# Antibody variants against SarT

The target is the HTH-type transcriptional regulator SarT from Staphylococcus aureus: MNDLKSKSNIKLMKRVLTTYELRKYLKKYFCLTLDNYLVLAYLDVFKNDEGKYFMRDIISYIGIDQSRIVKSVKELSKKGYLNKCRDPHDSRNVIIVVSVKQHNYIKNLLSEININET

The starting antibody Fv, numbered sequentially along each chain: VH: EVQLVESGGGLVQPGRSLRLSCTASGFLFRKHYMSWVRQAPGKGLEWVAEIKTKPNNLHTEYAESVKGRFTISRDDSKSIVYLQMNSLRTEDTALYYCTRNTHTFRLTTGLVYSKMDVWGKGTTVTVSS VL: DIQMTQSPSSVSASVGDRVTITCRASQSIGSYLNWYQQKPGKAPKLLIYAASWLQSGVPSRFSGSGSGTDFTLTISSLQPEDFASYFCQQSYSTPYTFGGGTKVEME

Modelled complex:
């Protein structure tokens, strides 16, 4: 009983520790935080024809603190990956705007991030 | 299409210098480490040098046989890797390949593995009196 | 420097044969071992990295195994296009040394 629980805890601990290593890998080779990566991945996975995304939808899907997503979007905007504006129909909403050129760059960047899941 | 094209090889006398170039296309050049690997006629492969990326201070590493004589450098704006070869010796005679280094993250272990996944056709350097 | 000893230096084989090539490191390198194929007059091509992981686009008849100091590359059923030279390379520490190569040639 205790031996099986200890083995389960060791597996869980190692899995959690790999997330910290993934963060280091993204920073070292791509100059991205884990939060940056998640935002960019969202924009690629949920690509649409308008190139427009509600900030609230990104926050809801990723499911981490709003302040972290807002900070990450600000960092990515400063680096030129995306732009922000207010929703002209409801100024309480922040819209993320991704041009065709920005989307192509994001797609190429993500295709070069090599993560083996096995 | 991902491509590496080397140039600048030739016939030179011992003690002279030569500069090799490698033009990259089809991938995010500034995000990859780059290497030179050489192969003497009828011989095996020998790693020569590696250059890291700008966020890693463009750090370089060299094989002992070329240290102090060869310099690897890169121009990210042109997507070019260079190998400046000074004080050439007859044993430097080889086909010189440019290679792209890719780092793969293994999710189950957190370990990072390097591989030379793209190679150019090479450029021949002959050092002979 | 880490010495990579590859054997055999050559092997004669027929289409359909199982071919096994070995590589030994002078110290433990974990799983930091790559395999390359080189055909005459061509650049090397990556087959296996991390000792056992198949590079994209490489046929499944190629497999790698081993960790620490002893590694193998296996071709389960040799095809005509597999007659080539094969090189191991340690990716553990600089200088990233290669094995001496194994030439697989038609019997």

Every structure and outcome here is predicted by a model, and none is measured in an experiment.

## Heavy-chain T102A and light-chain W53T

Q: Heavy-chain Thr102 grazes target Asn114, and light-chain Trp53 rests against target Asn116. What happens when both shrink?

A: The candidate ties in silico with its parent, the starting design, which stays. Ala102 still grazes Asn114, while Thr53 only brushes Asn116, suggesting that the tryptophan's packing matters little.

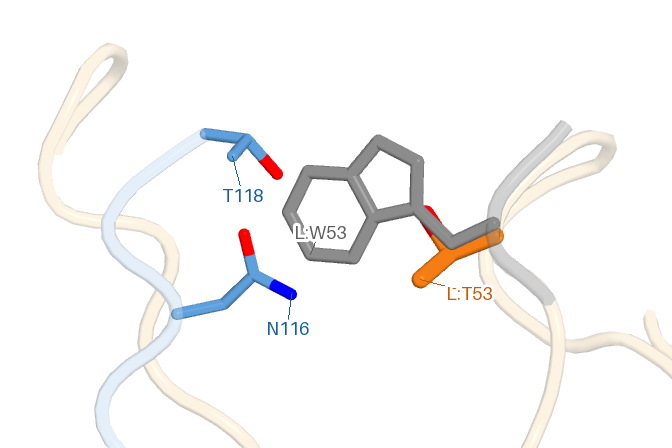
Light-chain W53T near target Asn116 and Thr118, with the old side chain gray, the new one orange and target residues blue. In every panel, a dashed line is a polar contact in that particular model; the description keeps to bonds found in a majority of the models.

## Heavy-chain H32K and V112I

Q: Heavy-chain His32 hydrogen-bonds to target Glu112, and heavy-chain Val112 lies against target Tyr25 and Tyr29. How do lysine and isoleucine compare?

A: The pair is predicted to diminish binding and is dropped. Ile112 keeps both tyrosines, but Lys32 finds no stable partner. The antibody shifts, and heavy-chain Leu28 loses target Leu109 and Glu112. That displacement may be the cost, though either mutation could cause it.

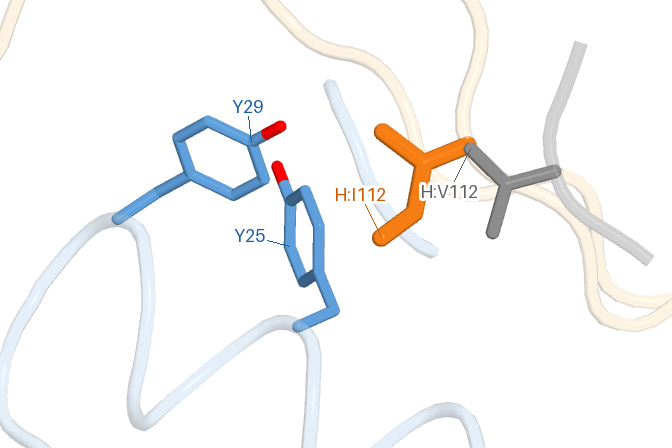
Heavy-chain V112I beside target Tyr25 and Tyr29.

## Heavy-chain R30H

Q: Heavy-chain Arg30, in CDR-H1, hydrogen-bonds to target Tyr105. What does histidine do here?

A: Predicted binding holds steady, and the parent stays. His30 hardly reaches Tyr105, while heavy-chain Lys31 picks up target Leu109. The hydrogen bond appears dispensable or easily offset.

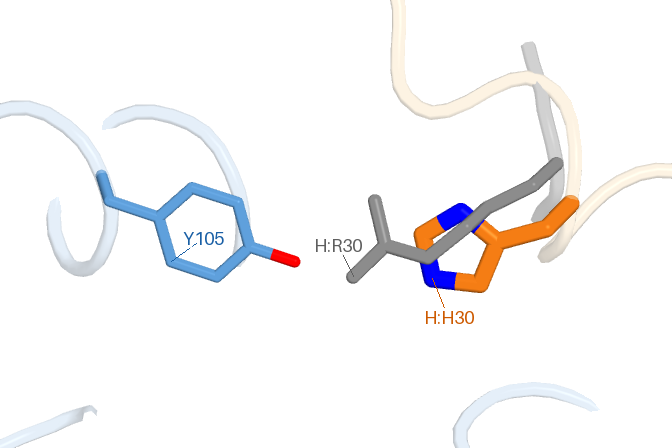
Heavy-chain R30H beside target Tyr105.

## Heavy-chain K31F and T108G

Q: Heavy-chain Lys31 and Thr108 touch target Phe30 and Thr118, respectively, each hydrogen-bonding to its partner's backbone. What if they become phenylalanine and glycine?

A: This candidate outperforms in silico and becomes the parent. Phe31 nestles against target Phe30 and Leu109, and Gly108 bonds to Thr118 backbone to backbone. An aromatic ring plausibly suits that hydrophobic patch better than a charged lysine, but neither mutation is tested alone.

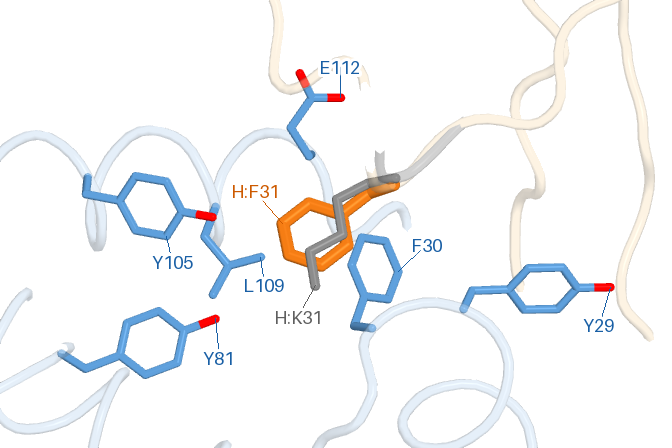
Heavy-chain K31F among target residues including Phe30, Tyr105 and Leu109.

## Heavy-chain F105T

Q: In CDR-H3, heavy-chain Phe105 contacts target Glu21, Leu22, Tyr25 and Ile115, and its backbone pairs with target Asn114 and Asn116. How does threonine fare?

A: The candidate is expected to be a weaker binder, so Phe105 stays. Thr105 preserves the backbone bonds and touches Tyr25 and Ile115, but loses Glu21 and Leu22. The large ring probably fills a space that threonine cannot.

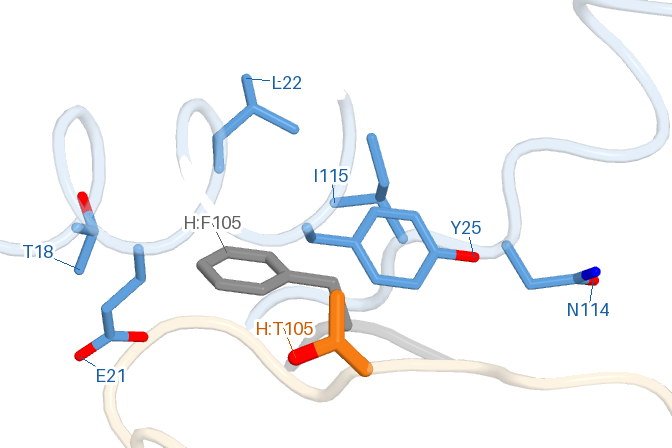
Heavy-chain F105T among target residues including Glu21, Leu22, Tyr25 and Ile115.

## Heavy-chain T102S and T104Q

Q: Heavy-chain Thr102 skims target Asn114, while heavy-chain Thr104 sits against target Asn114 and Asn116. What do serine and glutamine change?

A: By the score, very little, and neither is kept. Ser102 still skims Asn114, and Gln104 hydrogen-bonds to Asn116 and the Asn114 backbone. New polar bonds may only repay the cost of displacing water, and a few contacts elsewhere are lost.

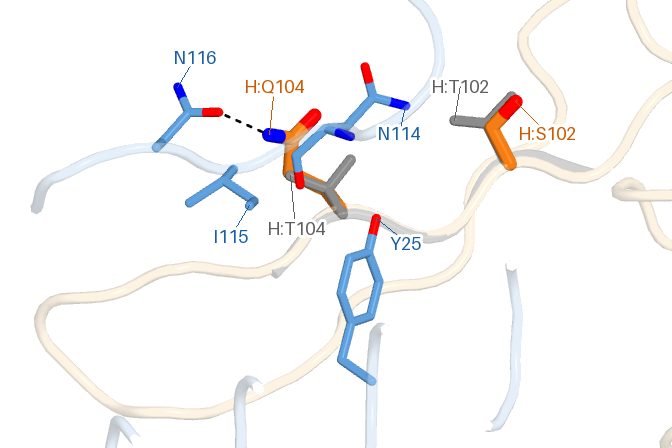
Heavy-chain T104Q and T102S with target Tyr25, Asn114, Ile115 and Asn116.

## Heavy-chain R100K and H103V

Q: Heavy-chain Arg100 has no lasting target contact. Heavy-chain His103 leans on target Tyr29 and bonds through its backbone to target Tyr25. What follows from lysine and valine?

A: The result is inferior by the score and is set aside. Lys100 also stays off the target, while Val103 touches both tyrosines but lacks the hydrogen bond. A branched valine may disturb the loop's backbone, although an indirect effect of R100K is possible.

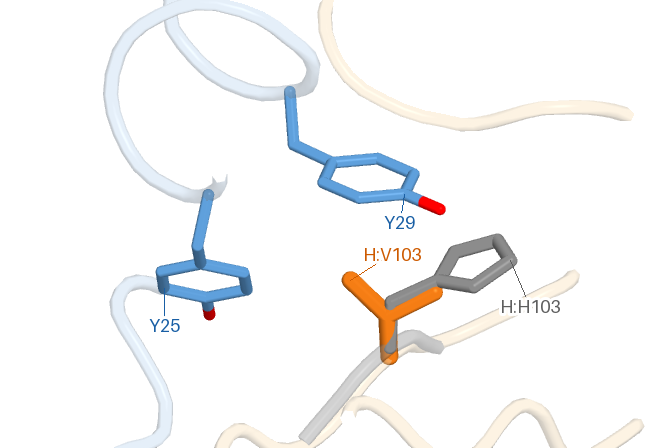
Heavy-chain H103V beside target Tyr25 and Tyr29.

## Heavy-chain H32G and L107Q

Q: Heavy-chain His32 bonds to target Glu112, and heavy-chain Leu107 lies along target Ile115, Asn116 and Glu117. Where do glycine and glutamine leave things?

A: About level in silico, so the parent remains. Gly32 loses Glu112, while Gln107 retains a backbone bond to Asn116 and packing against Glu117. Losing the His32 bond therefore seems insufficient to explain the earlier H32K and V112I result.

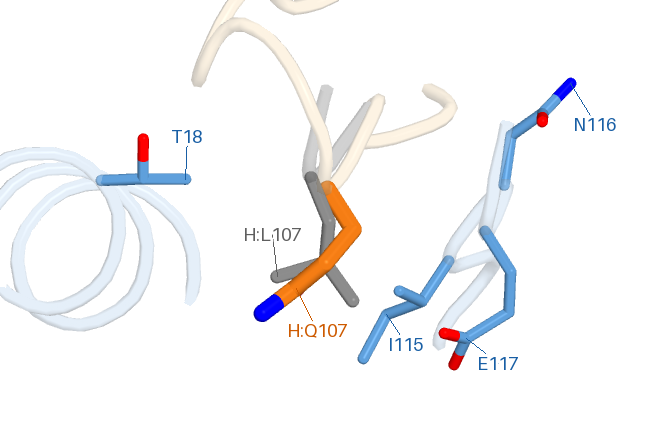
Heavy-chain L107Q with target Thr18, Ile115, Asn116 and Glu117.

## Heavy-chain R30E and F31Y

Q: Heavy-chain Arg30 bonds to target Tyr105, and heavy-chain Phe31 covers target Phe30 and Leu109. What comes of reversing the charge and adding a hydroxyl?

A: Expected binding is about the same, and the parent is retained. Glu30 also bonds to Tyr105. Tyr31 keeps the ring's packing and adds hydrogen bonds to target Tyr81 and Tyr105, so the ring likely matters more than the extra bonds.

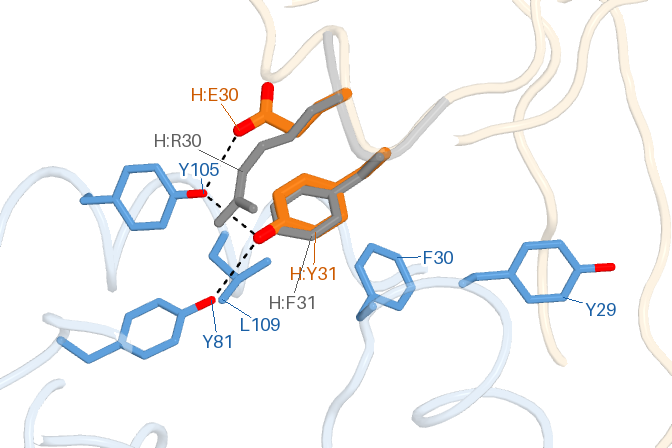
Heavy-chain F31Y and R30E near target Phe30, Tyr81, Tyr105 and Leu109.

## Heavy-chain T104V and L107M

Q: Heavy-chain Thr104 meets target Asn114 and Asn116, while heavy-chain Leu107 spans target Ile115 through Glu117. How do valine and methionine perform?

A: Together they are predicted to boost binding slightly, and both carry forward. Val104 touches only Asn114, and Met107 reproduces leucine's contacts. A flexible methionine might fit more comfortably, but the contacts do not explain the gain.

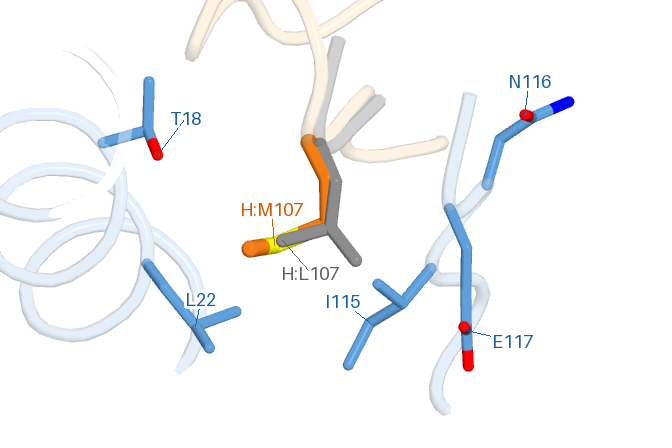
Heavy-chain L107M with target Thr18, Leu22 and Ile115 through Glu117.

## Heavy-chain K52N and P55N

Q: In CDR-H2, heavy-chain Lys52 has no consistent target partner, and heavy-chain Pro55 touches target Cys31. What if both become asparagine?

A: Superior by the score, this candidate is the new parent. Asn55 keeps Cys31 and bonds to the backbones of target Lys27 and Lys28, while heavy-chain Asn56 settles against Lys28. Asn52 makes no steady contact, yet removing a positive charge from a loop facing lysines could help. Neither mutation can take sole credit.

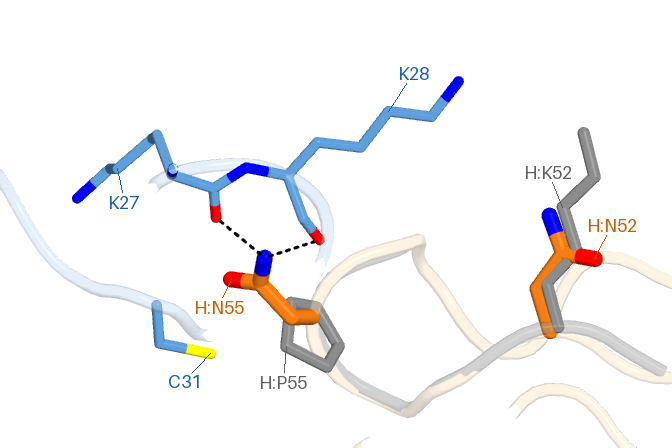
Heavy-chain P55N and K52N with target Lys27, Lys28 and Cys31.

## Heavy-chain Y33E and light-chain W53S

Q: Heavy-chain Tyr33 rests on target Tyr29, and light-chain Trp53 on target Asn116. What is the effect of glutamate and serine?

A: The candidate underperforms in silico and is discarded. Glu33 loses hold of the target, and Ser53 scarcely meets Asn116. Since an earlier candidate tolerates losing Trp53, the likelier cause is trading Tyr33's aromatic packing for a charge.

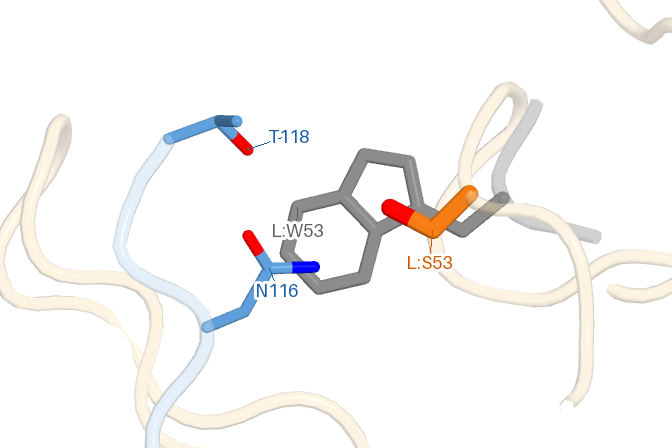
Light-chain W53S near target Asn116 and Thr118.

## Heavy-chain R106T

Q: Heavy-chain Arg106 hydrogen-bonds to the backbone of target Thr118. How does threonine compare?

A: It matches the parent in silico and is not adopted. Thr106 loses that bond and only brushes target Thr18 and Asn116, so the long, charged arginine seems unnecessary.

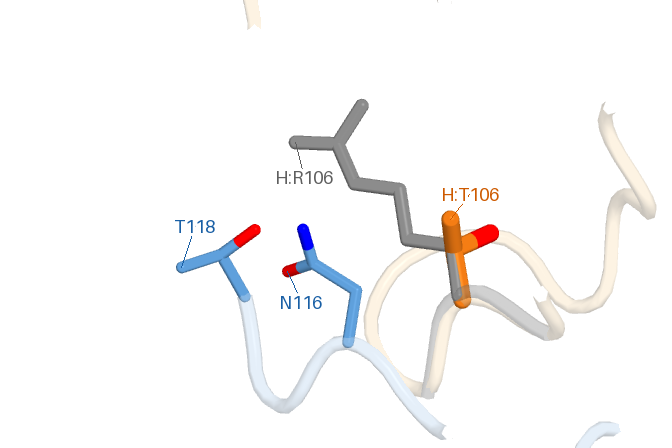
Heavy-chain R106T near target Asn116 and Thr118.

## Heavy-chain R106S

Q: The parent still has heavy-chain Arg106 bonded to target Thr118. What about serine?

A: This candidate is expected to be a slightly stronger binder and becomes the parent. Ser106 also bonds to the Thr118 backbone. The contacts alone do not explain the edge, though a short side chain may cost less to hold in place.

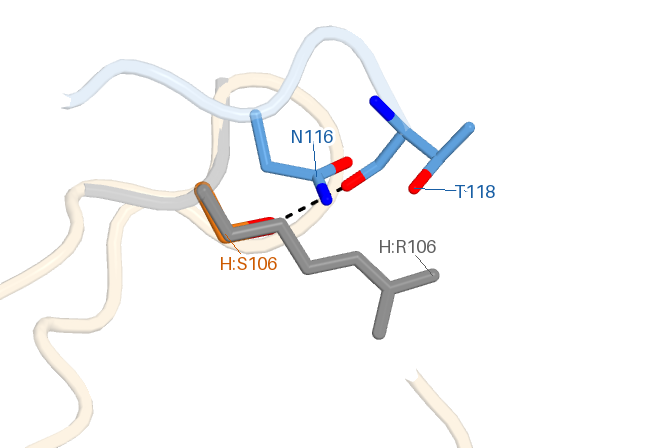
Heavy-chain R106S near target Asn116 and Thr118.

## Light-chain W53T

Q: Light-chain Trp53 still lies against target Asn116. What does threonine do on its own?

A: Predicted binding hardly moves, and Trp53 stays. Thr53 makes only glancing contact, while heavy-chain Val104 and Met107 close in on Asn116, perhaps compensating for the missing ring.

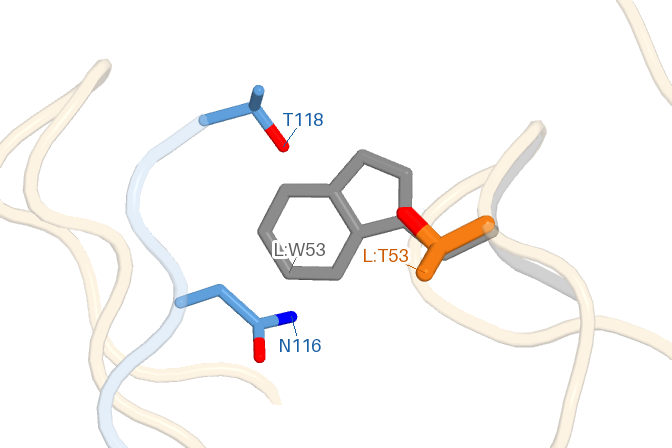
Light-chain W53T beside target Asn116 and Thr118.

## Heavy-chain N55P

Q: Heavy-chain Asn55 touches target Cys31 and bonds to target Lys27 and Lys28. What happens when proline returns?

A: The two are comparable by the score, so Asn55 remains. Pro55 keeps Cys31 without either hydrogen bond. Those bonds apparently add little, hinting that K52N contributes to the earlier gain.

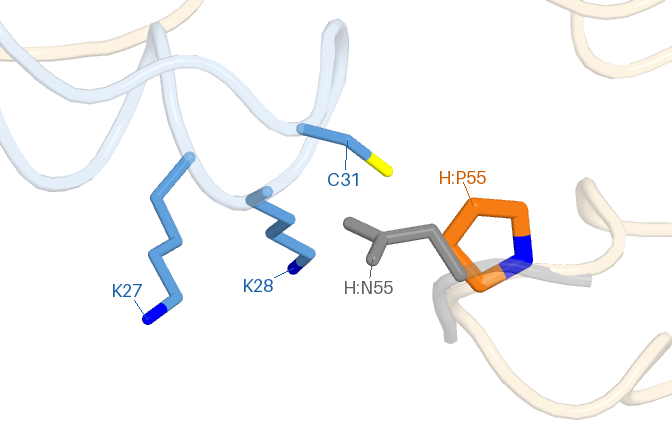
Heavy-chain N55P with target Lys27, Lys28 and Cys31.

## The resulting design

The best design overall carries heavy-chain K31F, K52N, P55N, T104V, R106S, L107M and T108G. It far outperforms the start in silico, and its interface is predicted with confidence.

Its sequence: VH: EVQLVESGGGLVQPGRSLRLSCTASGFLFRFHYMSWVRQAPGKGLEWVAEINTKNNNLHTEYAESVKGRFTISRDDSKSIVYLQMNSLRTEDTALYYCTRNTHVFSMGTGLVYSKMDVWGKGTTVTVSS VL: DIQMTQSPSSVSASVGDRVTITCRASQSIGSYLNWYQQKPGKAPKLLIYAASWLQSGVPSRFSGSGSGTDFTLTISSLQPEDFASYFCQQSYSTPYTFGGGTKVEME

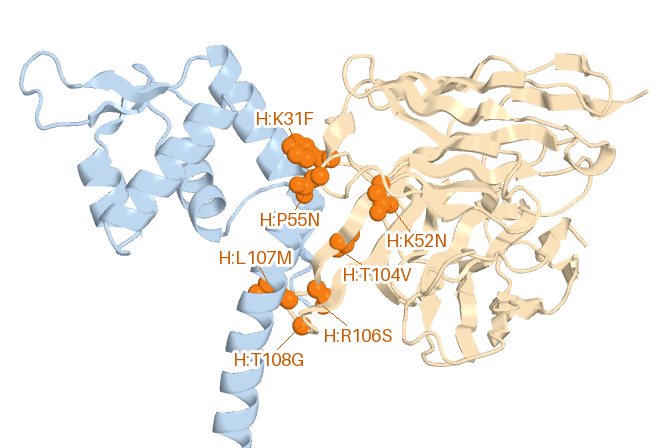
The final complex, with SarT pale blue, the antibody pale orange and side chains that differ from the start as orange spheres.

## What SarT wants from a binder

The predictions favor aromatic and hydrophobic packing from the heavy chain. The clearest case is a large ring at heavy-chain 105, against target Glu21, Leu22, Tyr25 and Ile115. Paired mutations also point to heavy-chain Tyr33 on target Tyr29, heavy-chain His103 beside target Tyr25 and Tyr29, and an aromatic at heavy-chain 31 over target Phe30 and Leu109, with heavy-chain Leu28 seated nearby.

Along SarT's C-terminal stretch, Asn114 to Thr118, the models favor backbone pairing with CDR-H3. The preferred loop has heavy-chain Gly108, with small predicted gains from Ser106 and the Val104 and Met107 pair. In CDR-H2, asparagines at 52 and 55 are favored together, though proline serves about as well at 55.

Heavy-chain 30 and 102 and light-chain 53 appear tolerant, and extra hydrogen bonds do not reliably raise predicted binding. The predictions argue against shrinking heavy-chain Phe105 and, less certainly, against heavy-chain Y33E, H103V, or H32K combined with V112I.